The target is a DUF4279 domain-containing protein from Pseudomonadota.

Target sequence: MTAIKRLMQLDFQLLGTTTPPKEISTATGISPDVELEQGERNRELNLPRQNVWSIKSKVKSEVLAEHWEDLERSLKPSIVAIKDAAQTGRAVFTVVVTGEGRIPSIQIPSGMSMFAGLVNAVIDIDHLQY

Starting antibody Fv: VH: QVQLQESGPGLVKPSETLSLTCTVSGFSVRIFLVHWVRQAPGKGLEWLGVISPRKITEYNTPFTSRLTISVDTSKNQFSLKLSSVTAADTAVYYCARLGISALDHWGQGTLVTVSS VL: EIVLTQSPDFQSVTPKEKVTITCRASQSIKFFLHWYQQKPDQSPKLLIKHATESISGIPSRFSGSGSGTDFTLTINSLEAEDAATYYCQQQFDVLLTFGQGTKLEIK

Every verdict on binding here comes from a prediction about the interface, and the structures too are computed rather than measured.

Step 1 makes the mutation H:I56S, which ranks far worse than the starting design. (H: and L: mark the binder's heavy and light chains, target residues have no prefix, and each chain is numbered sequentially.) In CDR-H2, H:I56 lies against K83, D84 and Q87 on a target helix. With serine, the binder cannot be placed reliably, so there are no new contacts to read. Isoleucine probably covers the nonpolar stems of these polar side chains, which serine is too small to do. The start remains the incumbent, the best design so far.

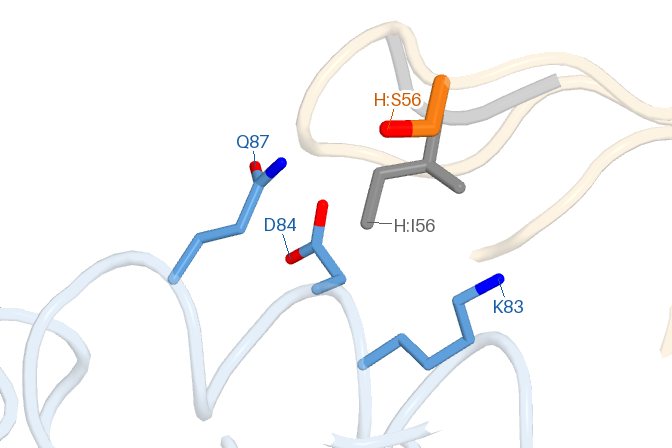
H:I56S is laid onto the earlier design's pose beside K83, D84 and Q87, with the old side chain gray, the new one orange and target residues blue. These views use one predicted model apiece and draw its polar contacts as dashes; some don't hold up in repeat predictions, and the text doesn't count them.

Step 2, L:H50N, ranks about level with the incumbent and is not kept. The CDR-L2 histidine only grazes R73 and P77. Asparagine has no consistent contact, while elsewhere H:V50 comes to rest on V80. The histidine's glancing touch seems to contribute little.

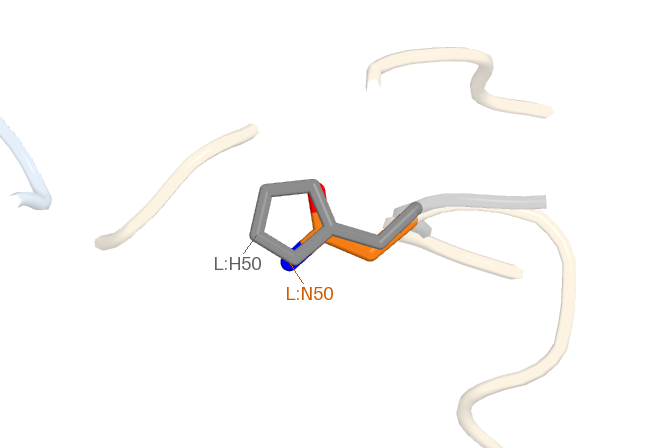
L:H50N is shown with the old binder laid onto the new pose and no target residue near enough to draw.

In step 3, H:R30S leaves the ranking essentially unchanged. Neither arginine nor serine at this CDR-H1 position holds on to the target, which plausibly explains why the positive charge is dispensable. The incumbent stays.

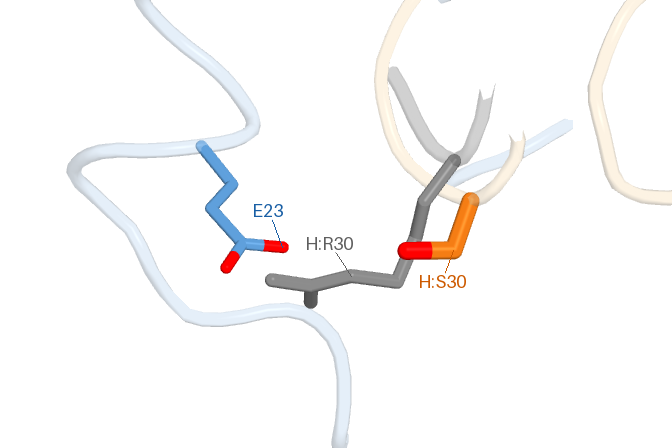
H:R30S is shown near target E23.

Step 4 tries H:S101V, and it ranks much like the incumbent. Serine in CDR-H3 just brushes P77, and so does valine. Making a short side chain nonpolar apparently achieves little when it reaches no more of the target, and serine is retained.

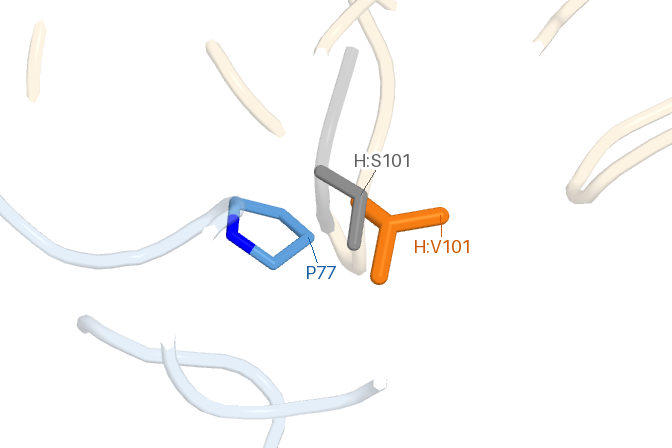
H:S101V appears beside target P77.

With H:I31S, step 5 ranks far worse and is dropped. H:I31, in CDR-H1, nestles against the helical residues E23, T26 and A27, whereas the serine variant yields no dependable pose. The methyl groups of T26 and A27 and the stem of E23 offer a small nonpolar patch, which likely needs a hydrocarbon side chain to cover it.

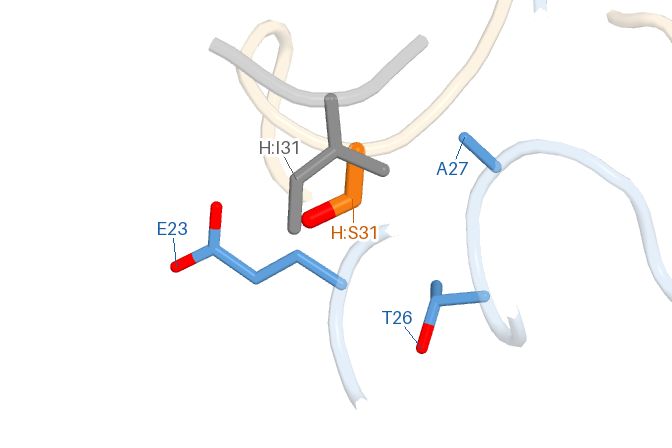
H:I31S is drawn with target E23, T26 and A27.

Step 6, H:S101M, ranks better and becomes the incumbent. Where serine only skimmed P77, methionine settles against G29 in a target loop. Glycine has no side chain, so a long, flexible partner can approach its backbone closely. Since valine made no difference here, reach is a likelier explanation than hydrophobicity alone.

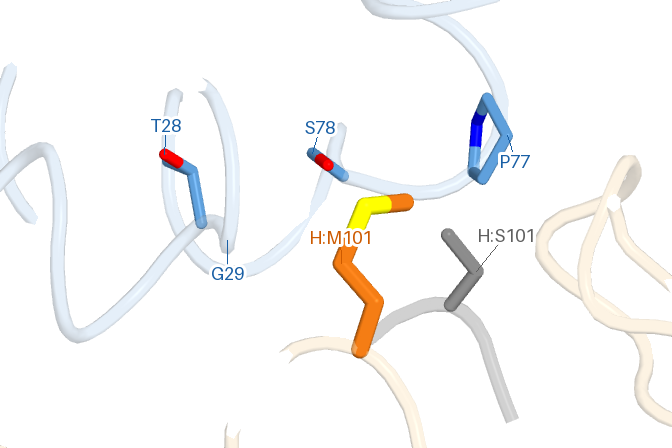
H:S101M is shown among target T28, G29, P77 and S78.

Step 7 introduces H:M101Q, which ranks better than the methionine design. In place of the contact with G29, glutamine hydrogen-bonds to the backbone of T28 and S74, bonds to S78 as well, and leans on P77. In the light chain, packing seen in the starting design returns: L:K30 against E72, and L:F32 against E72 and K76.

Glutamine is about as long as methionine but ends in an amide that both donates and accepts hydrogen bonds. That probably suits a site lined with backbone groups and a hydroxyl, letting one side chain bridge stretches of the target that are far apart in sequence. H:Q101 is carried forward.

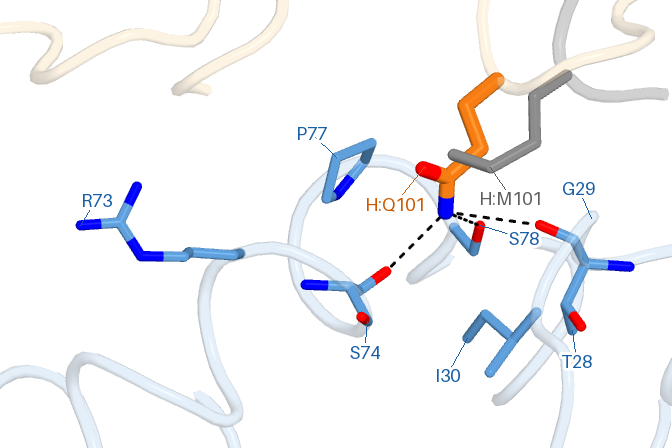
H:M101Q appears with target residues including T28, G29, S74, P77 and S78.

In step 8, H:I31T ranks worse, so isoleucine stays. Threonine still meets T26 and A27 but loses E23. It branches like isoleucine, yet is shorter and more polar. Partial coverage of the patch would explain a milder penalty than serine's, although the two mutations are made on different incumbents.

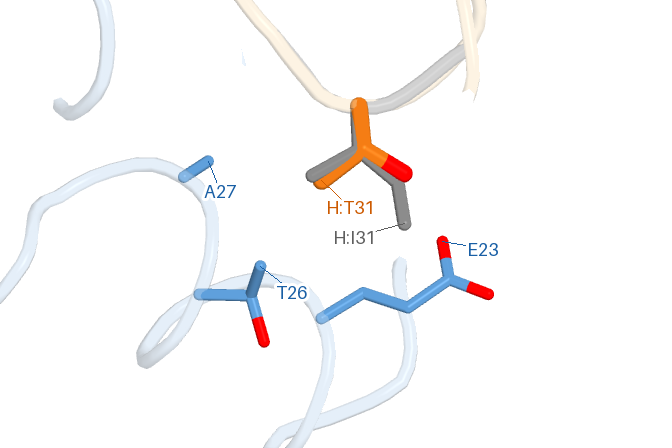
H:I31T is shown facing target E23, T26 and A27.

Step 9 makes H:L98F, and the design ranks far better. Leucine at this CDR-H3 position hardly reaches P77, while phenylalanine sits against S78 in the same target loop. H:Q101 also gains contact with G29, and L:V94 eases away from I79. The larger, rigid ring may fill space that leucine leaves open and help seat CDR-H3, though these modest contact changes do not fully explain so large a gain. The incumbent now carries H:F98 and H:Q101.

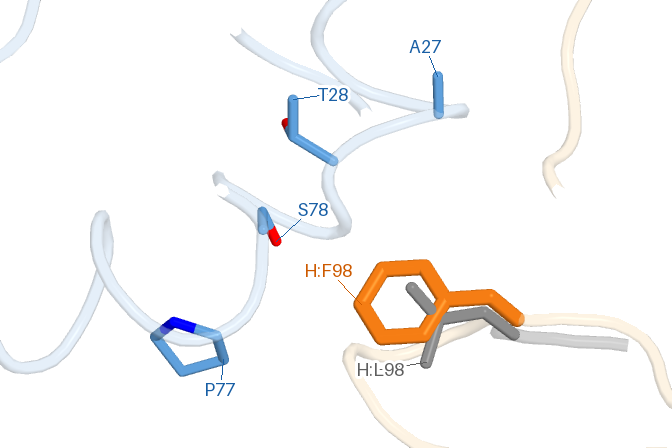
H:L98F is drawn with target A27, T28, P77 and S78.

Step 10, H:Q101N, ranks worse and is set aside. Asparagine keeps the hydrogen bonds to the T28 backbone and to S78, and still touches P77, but it loses the S74 backbone bond and the G29 contact. New packing of H:F98 on P77 and a salt bridge from L:E53 to R73 do not make up the difference. The amide is the same but the side chain is one methylene shorter, which again suggests that reach matters.

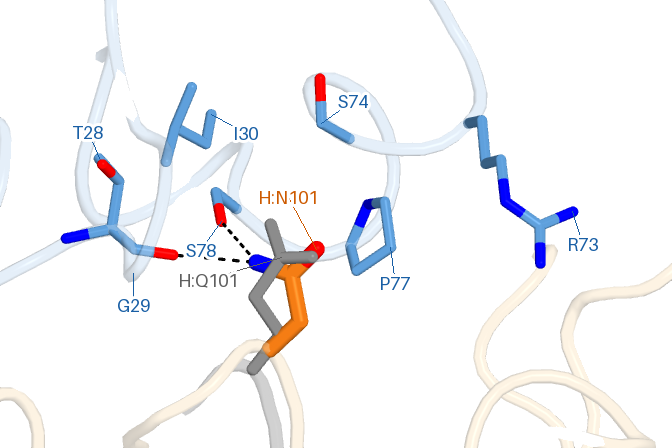
H:Q101N is shown among target residues including T28, G29, S74, P77 and S78.

L:F31D, in step 11, ranks on a par with the incumbent. The CDR-L1 phenylalanine lies along R73, and aspartate keeps that contact while adding a salt bridge. Arginine can pair with either an aromatic face or a carboxylate, and the cost of stripping water from the charges may cancel the benefit of the bridge. Phenylalanine remains.

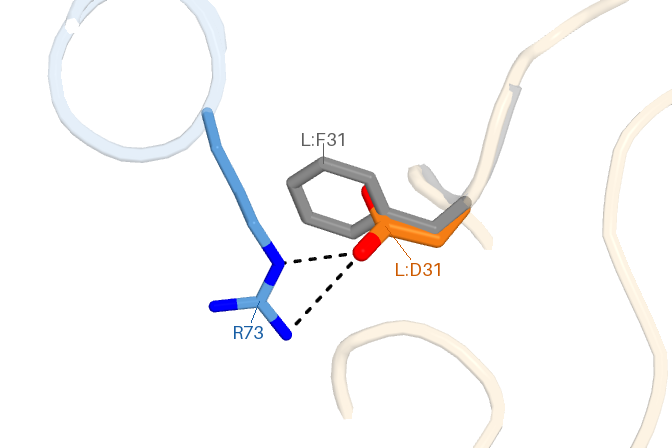
L:F31D appears beside target R73.

Step 12 tries L:F92Y, with no appreciable change in rank. Both aromatic residues in CDR-L3 rest against K76, but the hydrogen bond from the binder's backbone to K76 is absent with tyrosine. That bond may be worth little, and the added hydroxyl finds no target partner. The mutation is not adopted.

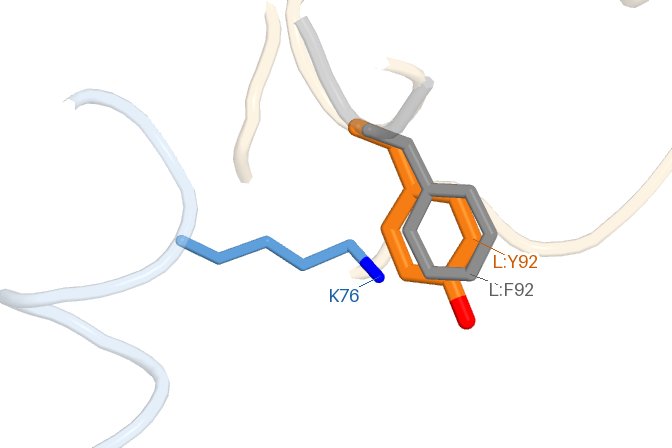
L:F92Y is shown next to target K76.

In step 13, H:K55G ranks about the same, and lysine stays. Neither residue engages the target steadily, although the CDR-H2 neighbors H:R54 and H:I56 both do. Sitting in a contact loop evidently does not make every side chain important.

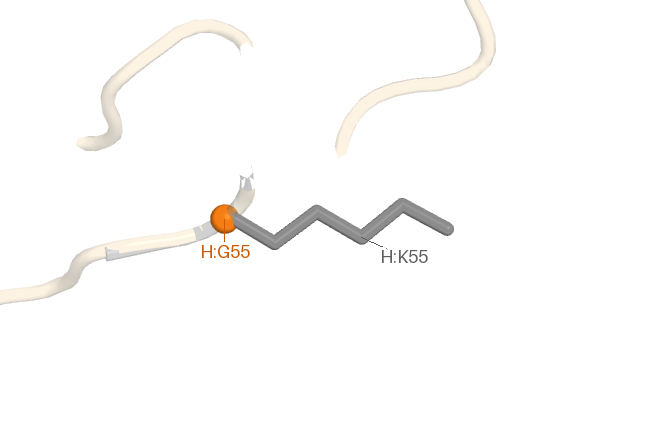
H:K55G is shown with no target residue close enough to draw.

Step 14, H:F32W, ranks alongside the incumbent without replacing it. In CDR-H1, tryptophan rests on T26 just as phenylalanine does, and elsewhere L:V94 regains its packing against I79. The bigger ring finds no additional partner, so phenylalanine seems to supply enough surface already.

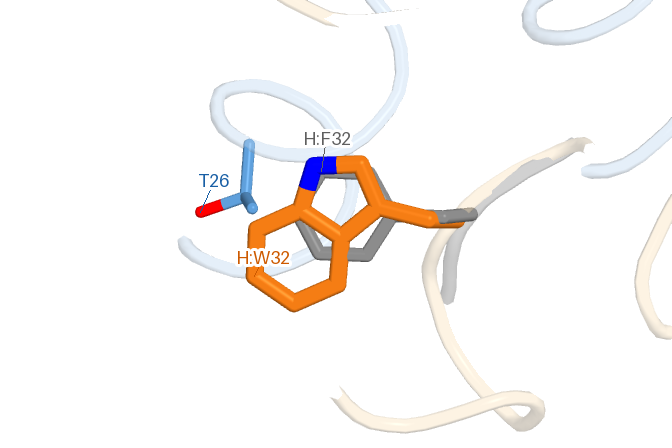
H:F32W is drawn beside target T26.

The ranking hardly moves with L:V94T in step 15. Valine in CDR-L3 lightly touches the helical residues I79 and V80, and the similarly shaped threonine grazes only I79. So little seems to be buried here that exchanging a methyl for a hydroxyl is tolerated. Valine is retained.

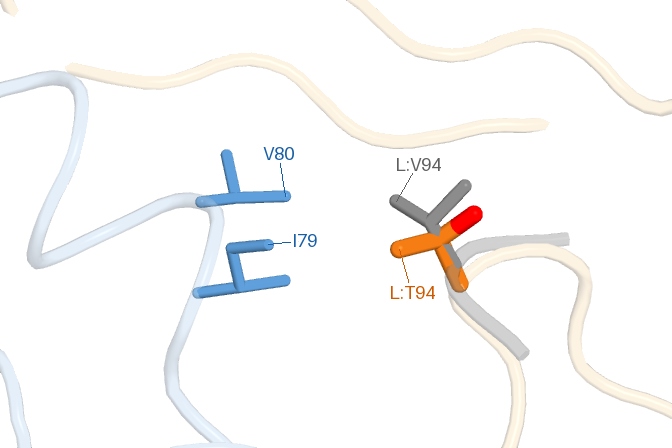
L:V94T appears with target I79 and V80.

Step 16 makes L:V94M, which also ranks about the same and is not kept. Methionine turns valine's faint contacts into definite packing against I79. Together with step 9, where loosening this contact accompanies a large gain, the result suggests that I79 is a minor part of the interface.

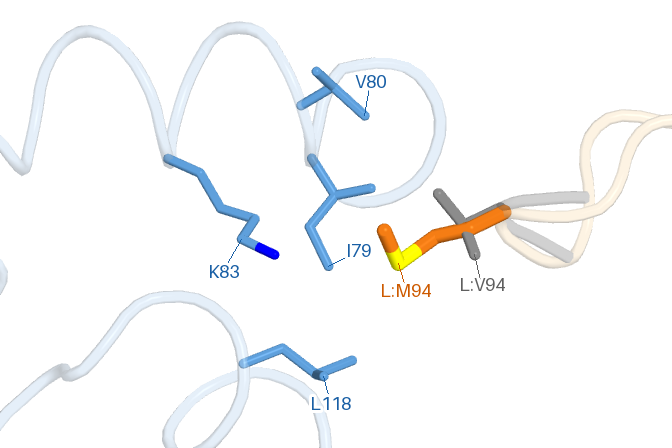
L:V94M is shown with target I79, V80, K83 and L118.

In step 17, H:Q101L ranks worse than the incumbent. Leucine lies against S74 and P77, and H:F98 picks up P77, but the G29 contact and the hydrogen bonds to T28, S74 and S78 disappear. Nonpolar bulk can occupy the site, yet it presumably leaves the polar groups there unsatisfied. Glutamine stays.

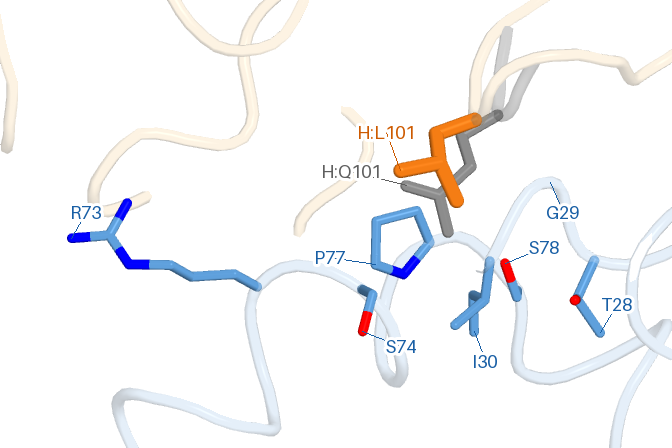
H:Q101L is drawn among target residues including T28, G29, S74, P77 and S78.

The best design overall is the incumbent from step 9. It differs from the start by H:L98F/H:S101Q, ranks far better than the start and has a confidently predicted interface.

Its sequence: VH: QVQLQESGPGLVKPSETLSLTCTVSGFSVRIFLVHWVRQAPGKGLEWLGVISPRKITEYNTPFTSRLTISVDTSKNQFSLKLSSVTAADTAVYYCARFGIQALDHWGQGTLVTVSS VL: EIVLTQSPDFQSVTPKEKVTITCRASQSIKFFLHWYQQKPDQSPKLLIKHATESISGIPSRFSGSGSGTDFTLTINSLEAEDAATYYCQQQFDVLLTFGQGTKLEIK

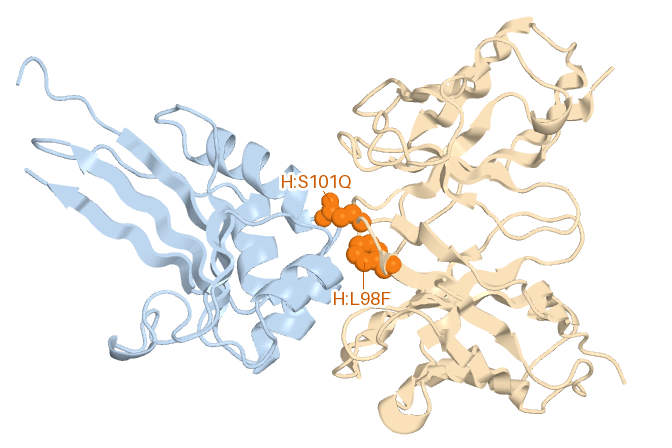
The whole final complex is shown with the target pale blue, the binder pale orange and the side chains that differ from the start as orange spheres.

Against this target, the predictions favor a CDR-H3 that combines packing with well-placed hydrogen bonds. They prefer phenylalanine to leucine at H:98, against S78. At H:101 they prefer glutamine, whose long reach and amide tip connect T28, S74 and S78. They also favor isoleucine at H:31, over E23, T26 and A27, and at H:56, along K83, D84 and Q87.

Around these positions, the modelled interface pairs charges: H:R54 with D84, H:E58 with K83, and L:K30 with E72. H:L33 covers V80 and A81, L:F32 spreads over E72, R73, K76 and P77, and H:S52 and L:Q91 hydrogen-bond to D84 and the P77 backbone, respectively. None of these binder residues is varied, so their individual importance is untested.

The predictions argue against small polar residues at H:31 or H:56, and against shortening the glutamine at H:101 or making it nonpolar. They are largely indifferent to the mutations tried at H:30, H:32, H:55, L:31, L:50, L:92 and L:94, even those that add a salt bridge or closer packing.